Q: The target is a MarR family transcriptional regulator from Streptomycetaceae.

Target sequence: MEHPEQRSDEPRDWTDGHVERWRPVLPHLDPDIEGAVTRMNKLTRHLRRVREQGVADYGLQKHEFDTLHELAGRGGHALPSELRADLNLAPASVTGRLEALERRGFVVRTPSTEDRRRVDVELTEAGLEAWREALDVVGREEHRLLGVLAPEERRLLSDLLRRVLLAAEAPDSADTPGPGGQPKPRP

Starting minibinder: ELSQDERNWAGFWKESKPVHEAFLAIRRMYKSGEISQAEEERLLAELQARNRYLQRKYGLSSDD

Predicted starting complex, target first:
Amino acid sequence: MEHPEQRSDEPRDWTDGHVERWRPVLPHLDPDIEGAVTRMNKLTRHLRRVREQGVADYGLQKHEFDTLHELAGRGGHALPSELRADLNLAPASVTGRLEALERRGFVVRTPSTEDRRRVDVELTEAGLEAWREALDVVGREEHRLLGVLAPEERRLLSDLLRRVLLAAEAPDSADTPGPGGQPKPRP
Amino acid sequence: ELSQDERNWAGFWKESKPVHEAFLAIRRMYKSGEISQAEEERLLAELQARNRYLQRKYGLSSDD
Repeated sequence: MEHPEQRSDEPRDWTDGHVERWRPVLPHLDPDIEGAVTRMNKLTRHLRRVREQGVADYGLQKHEFDTLHELAGRGGHALPSELRADLNLAPASVTGRLEALERRGFVVRTPSTEDRRRVDVELTEAGLEAWREALDVVGREEHRLLGVLAPEERRLLSDLLRRVLLAAEAPDSADTPGPGGQPKPRP
Repeated sequence: ELSQDERNWAGFWKESKPVHEAFLAIRRMYKSGEISQAEEERLLAELQARNRYLQRKYGLSSDD
């Protein structure tokens, strides 16, 4: 007995079934909004997992990679206070992260030329390589996934997400405080 | 087996390594006093231009 082969032009995913199950329960459910939100959540979790898997080969945790990423984004040199602000961390937390990365040879801390009472944090060549290899894993997966879209479709997706994200980051008229720092480099 | 987009990323990433290494080297030269702030800015601008060129070469930028 042979199973029917699935045709390539009939794509369904888990989210299609999710929307179908919920429409009778919530008759005003917008299937396009629900489909988009559910899929965005699934893709975000997928890419996060890929990044975490990529850094595991170097024995890094997500927060250690995030520190290297912010340092790389600053050109490989930063003050601990700048990294703390970038990462929204307490001072003791950033110090512990930098100590761990320094023990691994990924960063060095040296006295600041501007204020010798402060230290500069500098990315080492080993730290650059660790950051580059982890980011490459993510970059390859992003291109594999979004490569199923035509270039104009990728541009449209990016433009639509920009519009939605701007709405999420806009200040409320009710004077609700937002998080610190608006745009930051992708982790 | 790899898609063209995956090959483009891999090529870009391979050629970007010397650009990233030069970025660190220029920063170290500025910190050591070997070059001025103005020289650092000029050299970093050249590396940024190189990076934009690589992005265009591998089809990773919407800007020409």

A: All structures and outcomes here come from a structure prediction model, so real binding may differ.

Q: The first round mutates the binder from H to T at position 20 and R to H at position 27. What happens?

A: It scores far below the start. Binder H20 lies against target L128 and W131 and hydrogen-bonds to R132, while binder R27 hydrogen-bonds to target H77. The shorter replacements may not reach these partners, but the model cannot place the variant reliably.

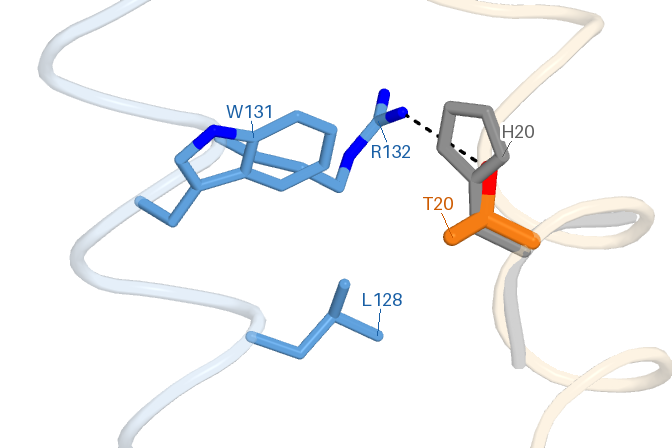
H to T at position 20, with the old side chain gray, the new one orange and target L128, W131 and R132 blue. In every panel, a dashed line is a polar contact in that particular model; the text follows the consensus of the predictions, so the two can differ.

Q: What about E to Y at position 40?

A: Computed binding goes up, making this the best design so far. E40, on the binder's second helix, has no lasting contact with the target. Tyrosine hydrogen-bonds to target H77, probably because its ring holds a hydroxyl far enough out to reach.

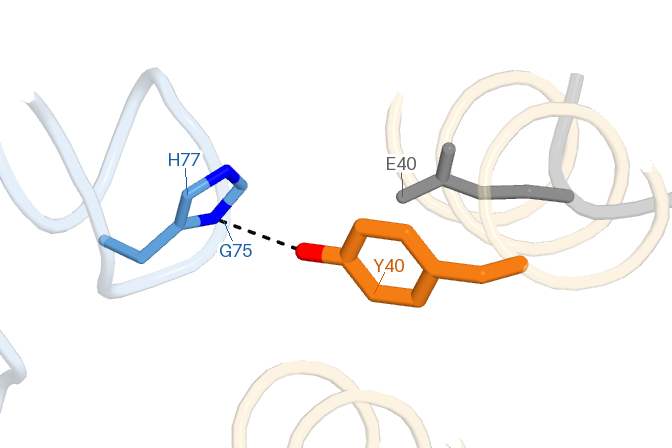
E to Y at position 40, with target G75 and H77.

Q: And Y to N at position 40?

A: That scores below the best design so far, so Y40 stays. Asparagine can form hydrogen bonds too, but the one to target H77 disappears, which supports the idea that reach matters here.

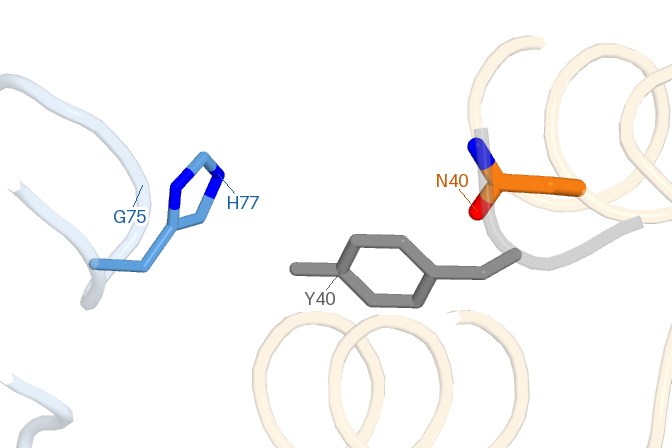
Y to N at position 40, with target G75 and H77.

Q: How does E to Y at position 6 fare?

A: Computed binding drops sharply. Binder E6 rests against target R144, whereas the tyrosine variant has no dependable placement. An acid may suit this positively charged spot better than a bulky, neutral ring.

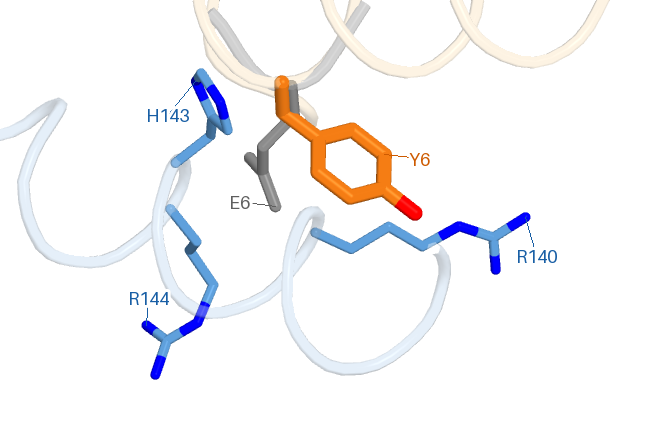
E to Y at position 6, with target R140, H143 and R144.

Q: This round pairs W to R at position 9 with W to K at position 13. What follows?

A: The pair scores far below the best design so far. Binder W9 covers target L135, G139, R140 and H143 and hydrogen-bonds to D136, while binder W13 lies along target R132 and D136. The new contacts are uncertain, but flexible, positive side chains plausibly make poor substitutes for broad rings beside the target's arginines.

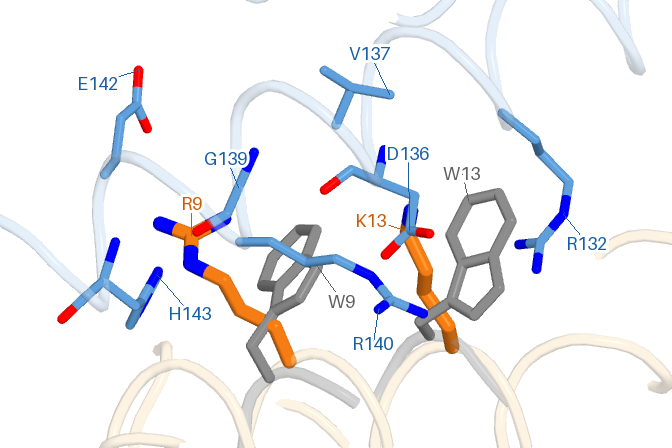
W to R at position 9 and W to K at position 13, overlaid on the earlier pose, with target R132, D136, R140 and H143.

Q: What of W to A at position 13 with L to F at position 60?

A: Computed binding goes down steeply. Alanine keeps the backbone hydrogen bond to target R132 but loses the ring's packing against R132 and D136. In the binder's loop, F60 meets target H143 just as leucine does, so the missing tryptophan is the likelier cause, though neither mutation is tested alone.

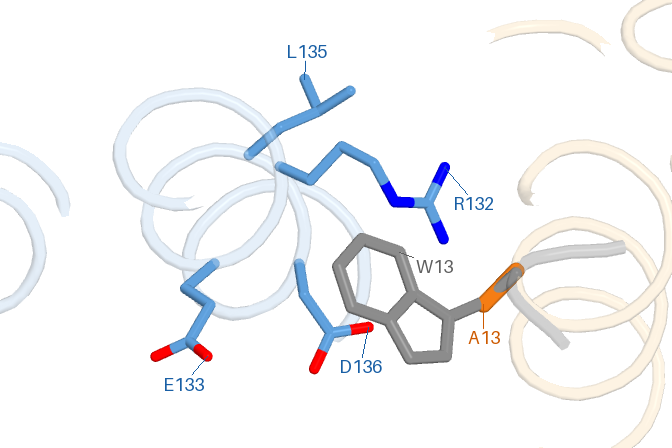
W to A at position 13, with target R132, L135 and D136.

Q: And R to P at position 27 with K to R at position 31?

A: This scores far below the best design so far. There, binder R27 hydrogen-bonds to target H77 and forms salt bridges with D120 and E122. Proline only grazes target G75 and may distort the binder's helix. Binder R31 retains lysine's salt bridge to target E122 but not its hydrogen bond to T110.

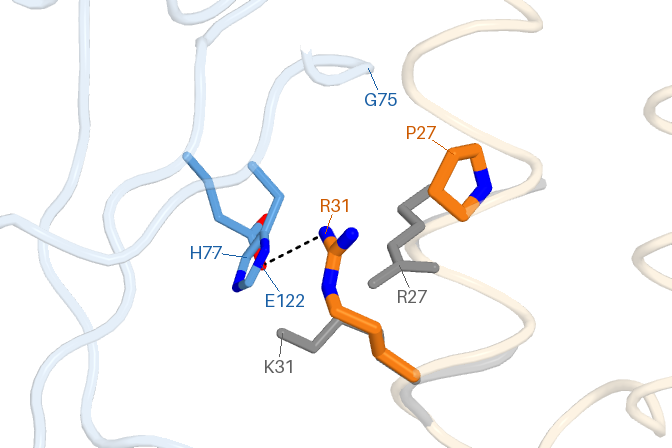
R to P at position 27 and K to R at position 31, with the old binder overlaid on the new pose beside target G75, H77 and E122.

Q: How about W to Q at position 13 with L to Y at position 60?

A: Computed binding goes down. Binder Q13 keeps the backbone bond to target R132 and adds a hydrogen bond to D136, but loses the packing against R132. Binder Y60 adds a hydrogen bond to target H143. The new polar contacts apparently do not make up for the ring.

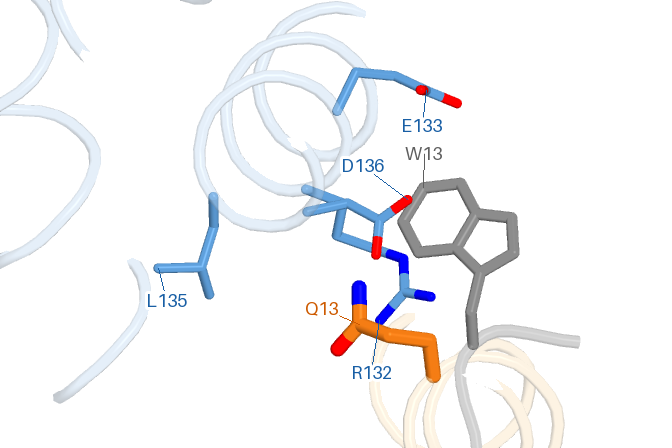
W to Q at position 13, with target R132, L135 and D136.

Q: What comes of K to R at position 17 and R to L at position 27?

A: The variant scores far below the best design so far, and how it would sit is unclear. Binder K17 leans on target R132, and arginine preserves its charge. Leucine cannot supply binder R27's polar bonds to target H77, D120 and E122, which may be the greater loss.

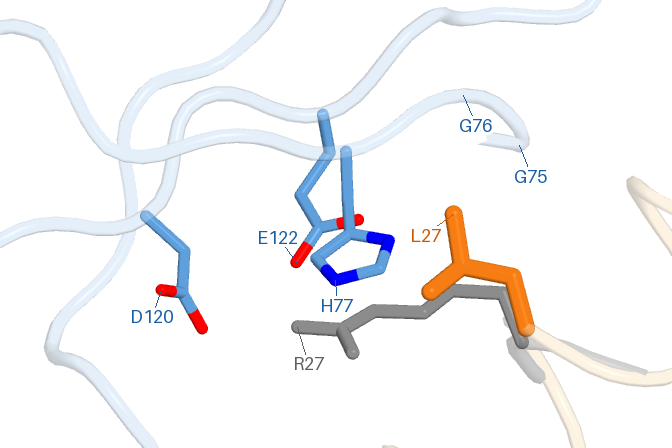
R to L at position 27, overlaid on the earlier pose, with target H77, D120 and E122.

Q: What does K to Y at position 31 do?

A: It sends computed binding far down. Binder K31 hydrogen-bonds to target T110 and pairs with E122, and tyrosine trades both for contact with target H77. Binder R27 also loses its salt bridge to target D120. This acidic patch seems to favor a positive charge at position 31.

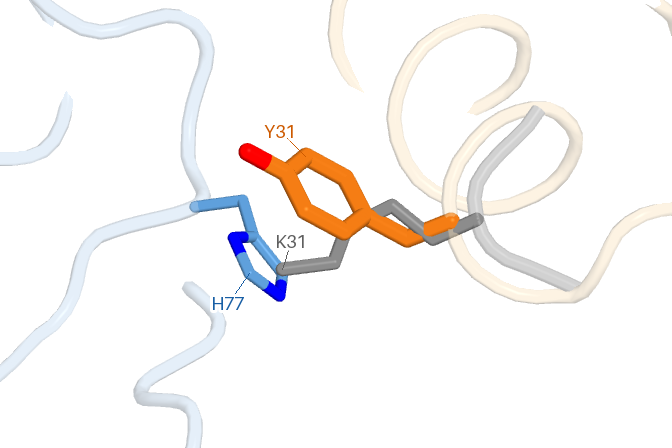
K to Y at position 31, with the old binder overlaid on the new pose beside target H77.

Q: And H to V at position 20?

A: Computed binding falls a long way, and the model finds no convincing arrangement. Binder H20 fits against target W131 and R132 and hydrogen-bonds to the latter. Valine has neither a ring nor a polar group, so it probably cannot fill that role.

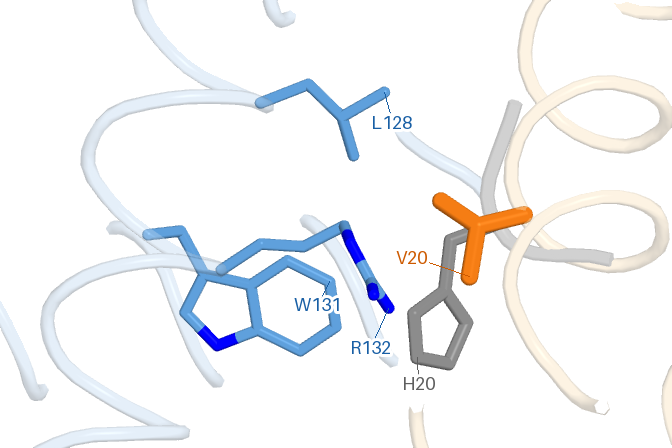
H to V at position 20, overlaid on the earlier pose, with target L128, W131 and R132.

Q: This round has Q to R at position 37 and Y to L at position 40. How does it score?

A: Far below the best design so far, with no trustworthy placement. Leucine cannot make binder Y40's hydrogen bond to target H77. Binder Q37 has no regular partner on the target, so the contacts do not fully explain a fall this large.

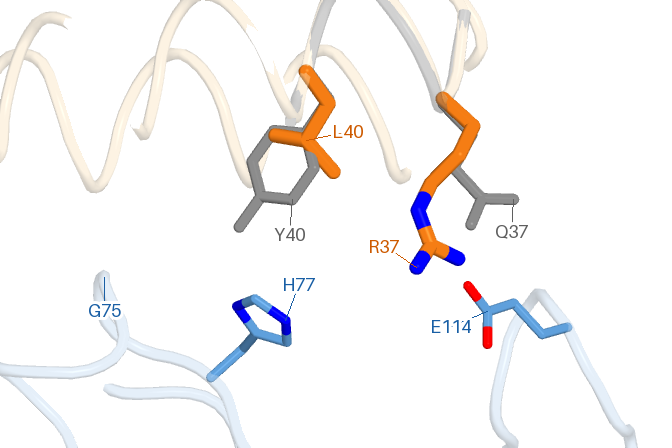
Q to R at position 37 and Y to L at position 40, overlaid on the earlier pose, with target G75, H77 and E114.

Q: What about R to W at position 27 with L to F at position 44?

A: It scores above the best design so far, and both mutations are carried forward. Binder W27 gives up arginine's salt bridges but spreads over target H77, D120 and E122, hydrogen-bonding to E122. Binder L44 only brushes target R74 and G75, whereas F44 settles against them. Glycine leaves the backbone exposed, which may suit a flat ring.

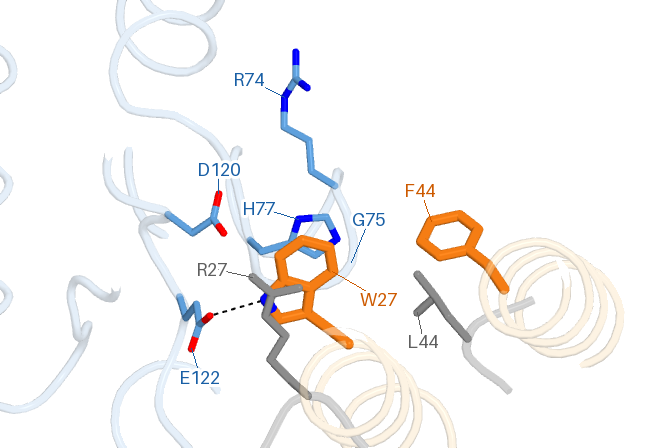
R to W at position 27 and L to F at position 44, with target R74, G75, H77, D120 and E122.

Q: And D to P at position 5 with E to R at position 21?

A: Computed binding rises, and this becomes the best design so far. Binder P5 keeps aspartate's contact with target H143 and G147 but loses the salt bridge to R154. Proline is often tolerated near the start of a helix. Binder E21 hardly reaches target L128, while R21 forms a salt bridge with target E125. The charge reversal plausibly helps, though the two effects are not separated.

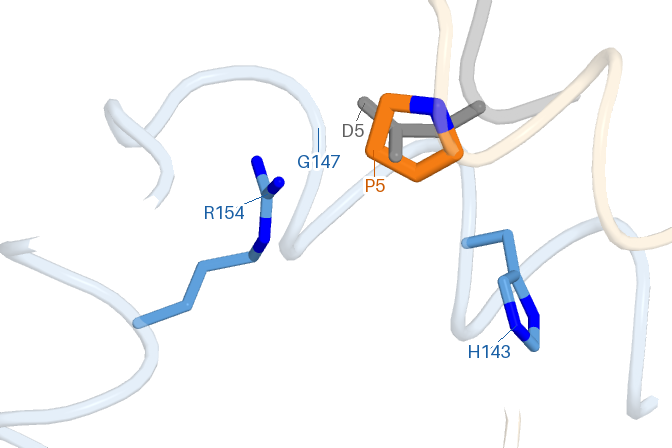
D to P at position 5, with target H143, G147 and R154.

Q: How do W to R at position 9 and R to D at position 28 fare?

A: They score far below the best design so far, leaving the binder's position uncertain. Binder R28 has no stable target contact at this stage, while binder W9 lies over target G139, R140 and H143 and hydrogen-bonds to D136. Losing that ring is the likelier problem, although the new acid could also repel target E125.

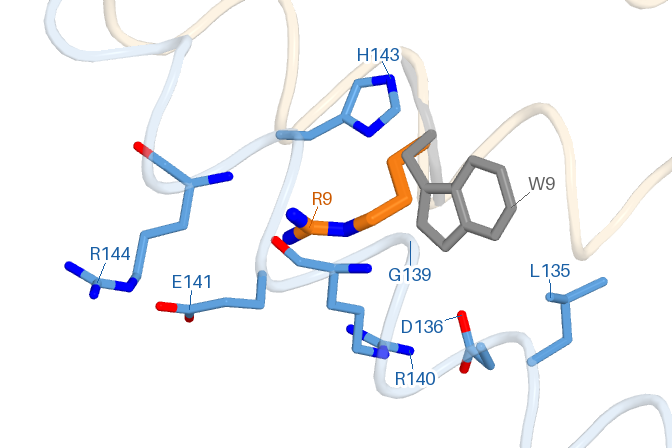
W to R at position 9, overlaid on the earlier pose, with target D136, G139, R140 and H143.

Q: What happens with W to R at position 27?

A: Computed binding is essentially unchanged, and W27 stays. Arginine touches target H77 and E122 as tryptophan does, and forms salt bridges with D120 and E122. Either side chain seems to serve, which suggests that binder F44 supplies much of the gain in the round that brings in W27 and F44 together.

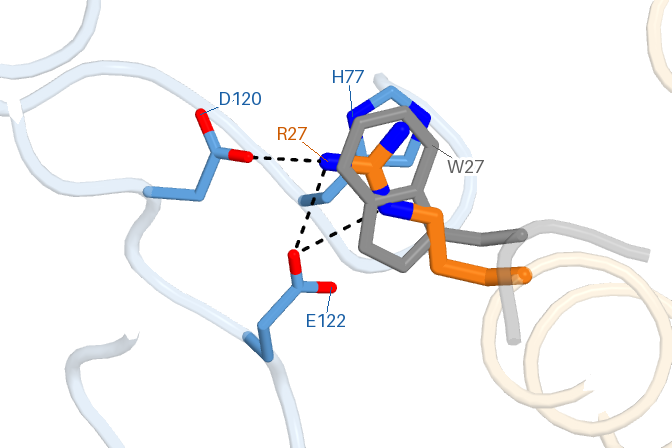
W to R at position 27, with target H77, D120 and E122.

Q: And W to Y at position 9 with K to N at position 31?

A: This variant scores far below the best design so far. Binder Y9 keeps tryptophan's contacts. Binder N31 only hydrogen-bonds to target E122, losing lysine's salt bridges to D120 and E122 and its bonds to T110 and the P111 backbone. That points toward position 31, but binder P5, W13 and L24 also lose contacts, so the tyrosine may contribute.

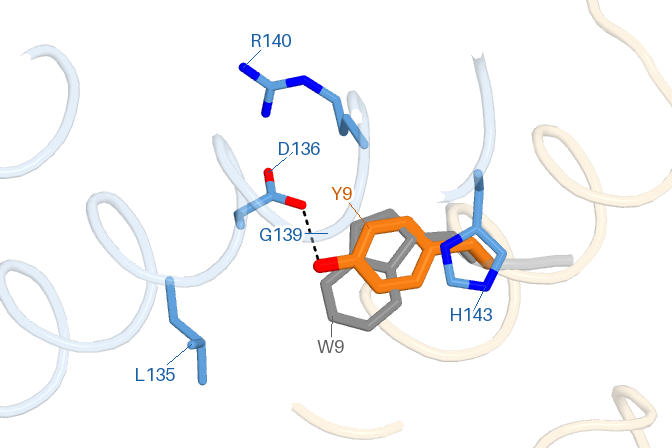
W to Y at position 9, with target D136, G139, R140 and H143.

Q: Which design is best overall?

A: The one with D to P at position 5, E to R at position 21, R to W at position 27, E to Y at position 40 and L to F at position 44. It scores far above the start, and its interface is predicted with confidence.

Its sequence: ELSQPERNWAGFWKESKPVHRAFLAIWRMYKSGEISQAEYERLFAELQARNRYLQRKYGLSSDD

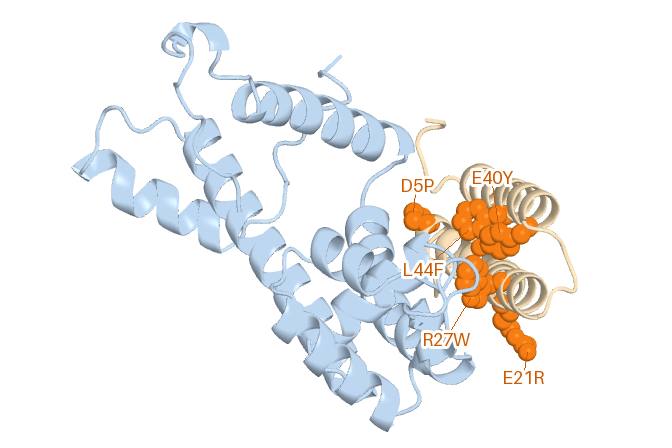
The final complex, with the target pale blue, the binder pale orange and side chains that differ from the start as orange spheres.

Q: What does this target want from a binder?

A: The predictions favor a binder helix that lays rings along the target helix running from L128 to H143, with tryptophan at positions 9 and 13 and histidine at 20. They also favor complementary charges: binder E6 near target R144, binder K31 at target D120 and E122, and probably binder R21 at target E125. Position 27 takes tryptophan or arginine, both large hydrogen-bond donors. On the binder's second helix, the preference is for Y40 reaching target H77 and, apparently, F44 covering target R74 and G75.

Designs score lower when they carry smaller or positively charged replacements for W9 or W13, or give up E6, H20, K31 or Y40. Proline, leucine and histidine at position 27 also look best avoided, though each appears only alongside another mutation.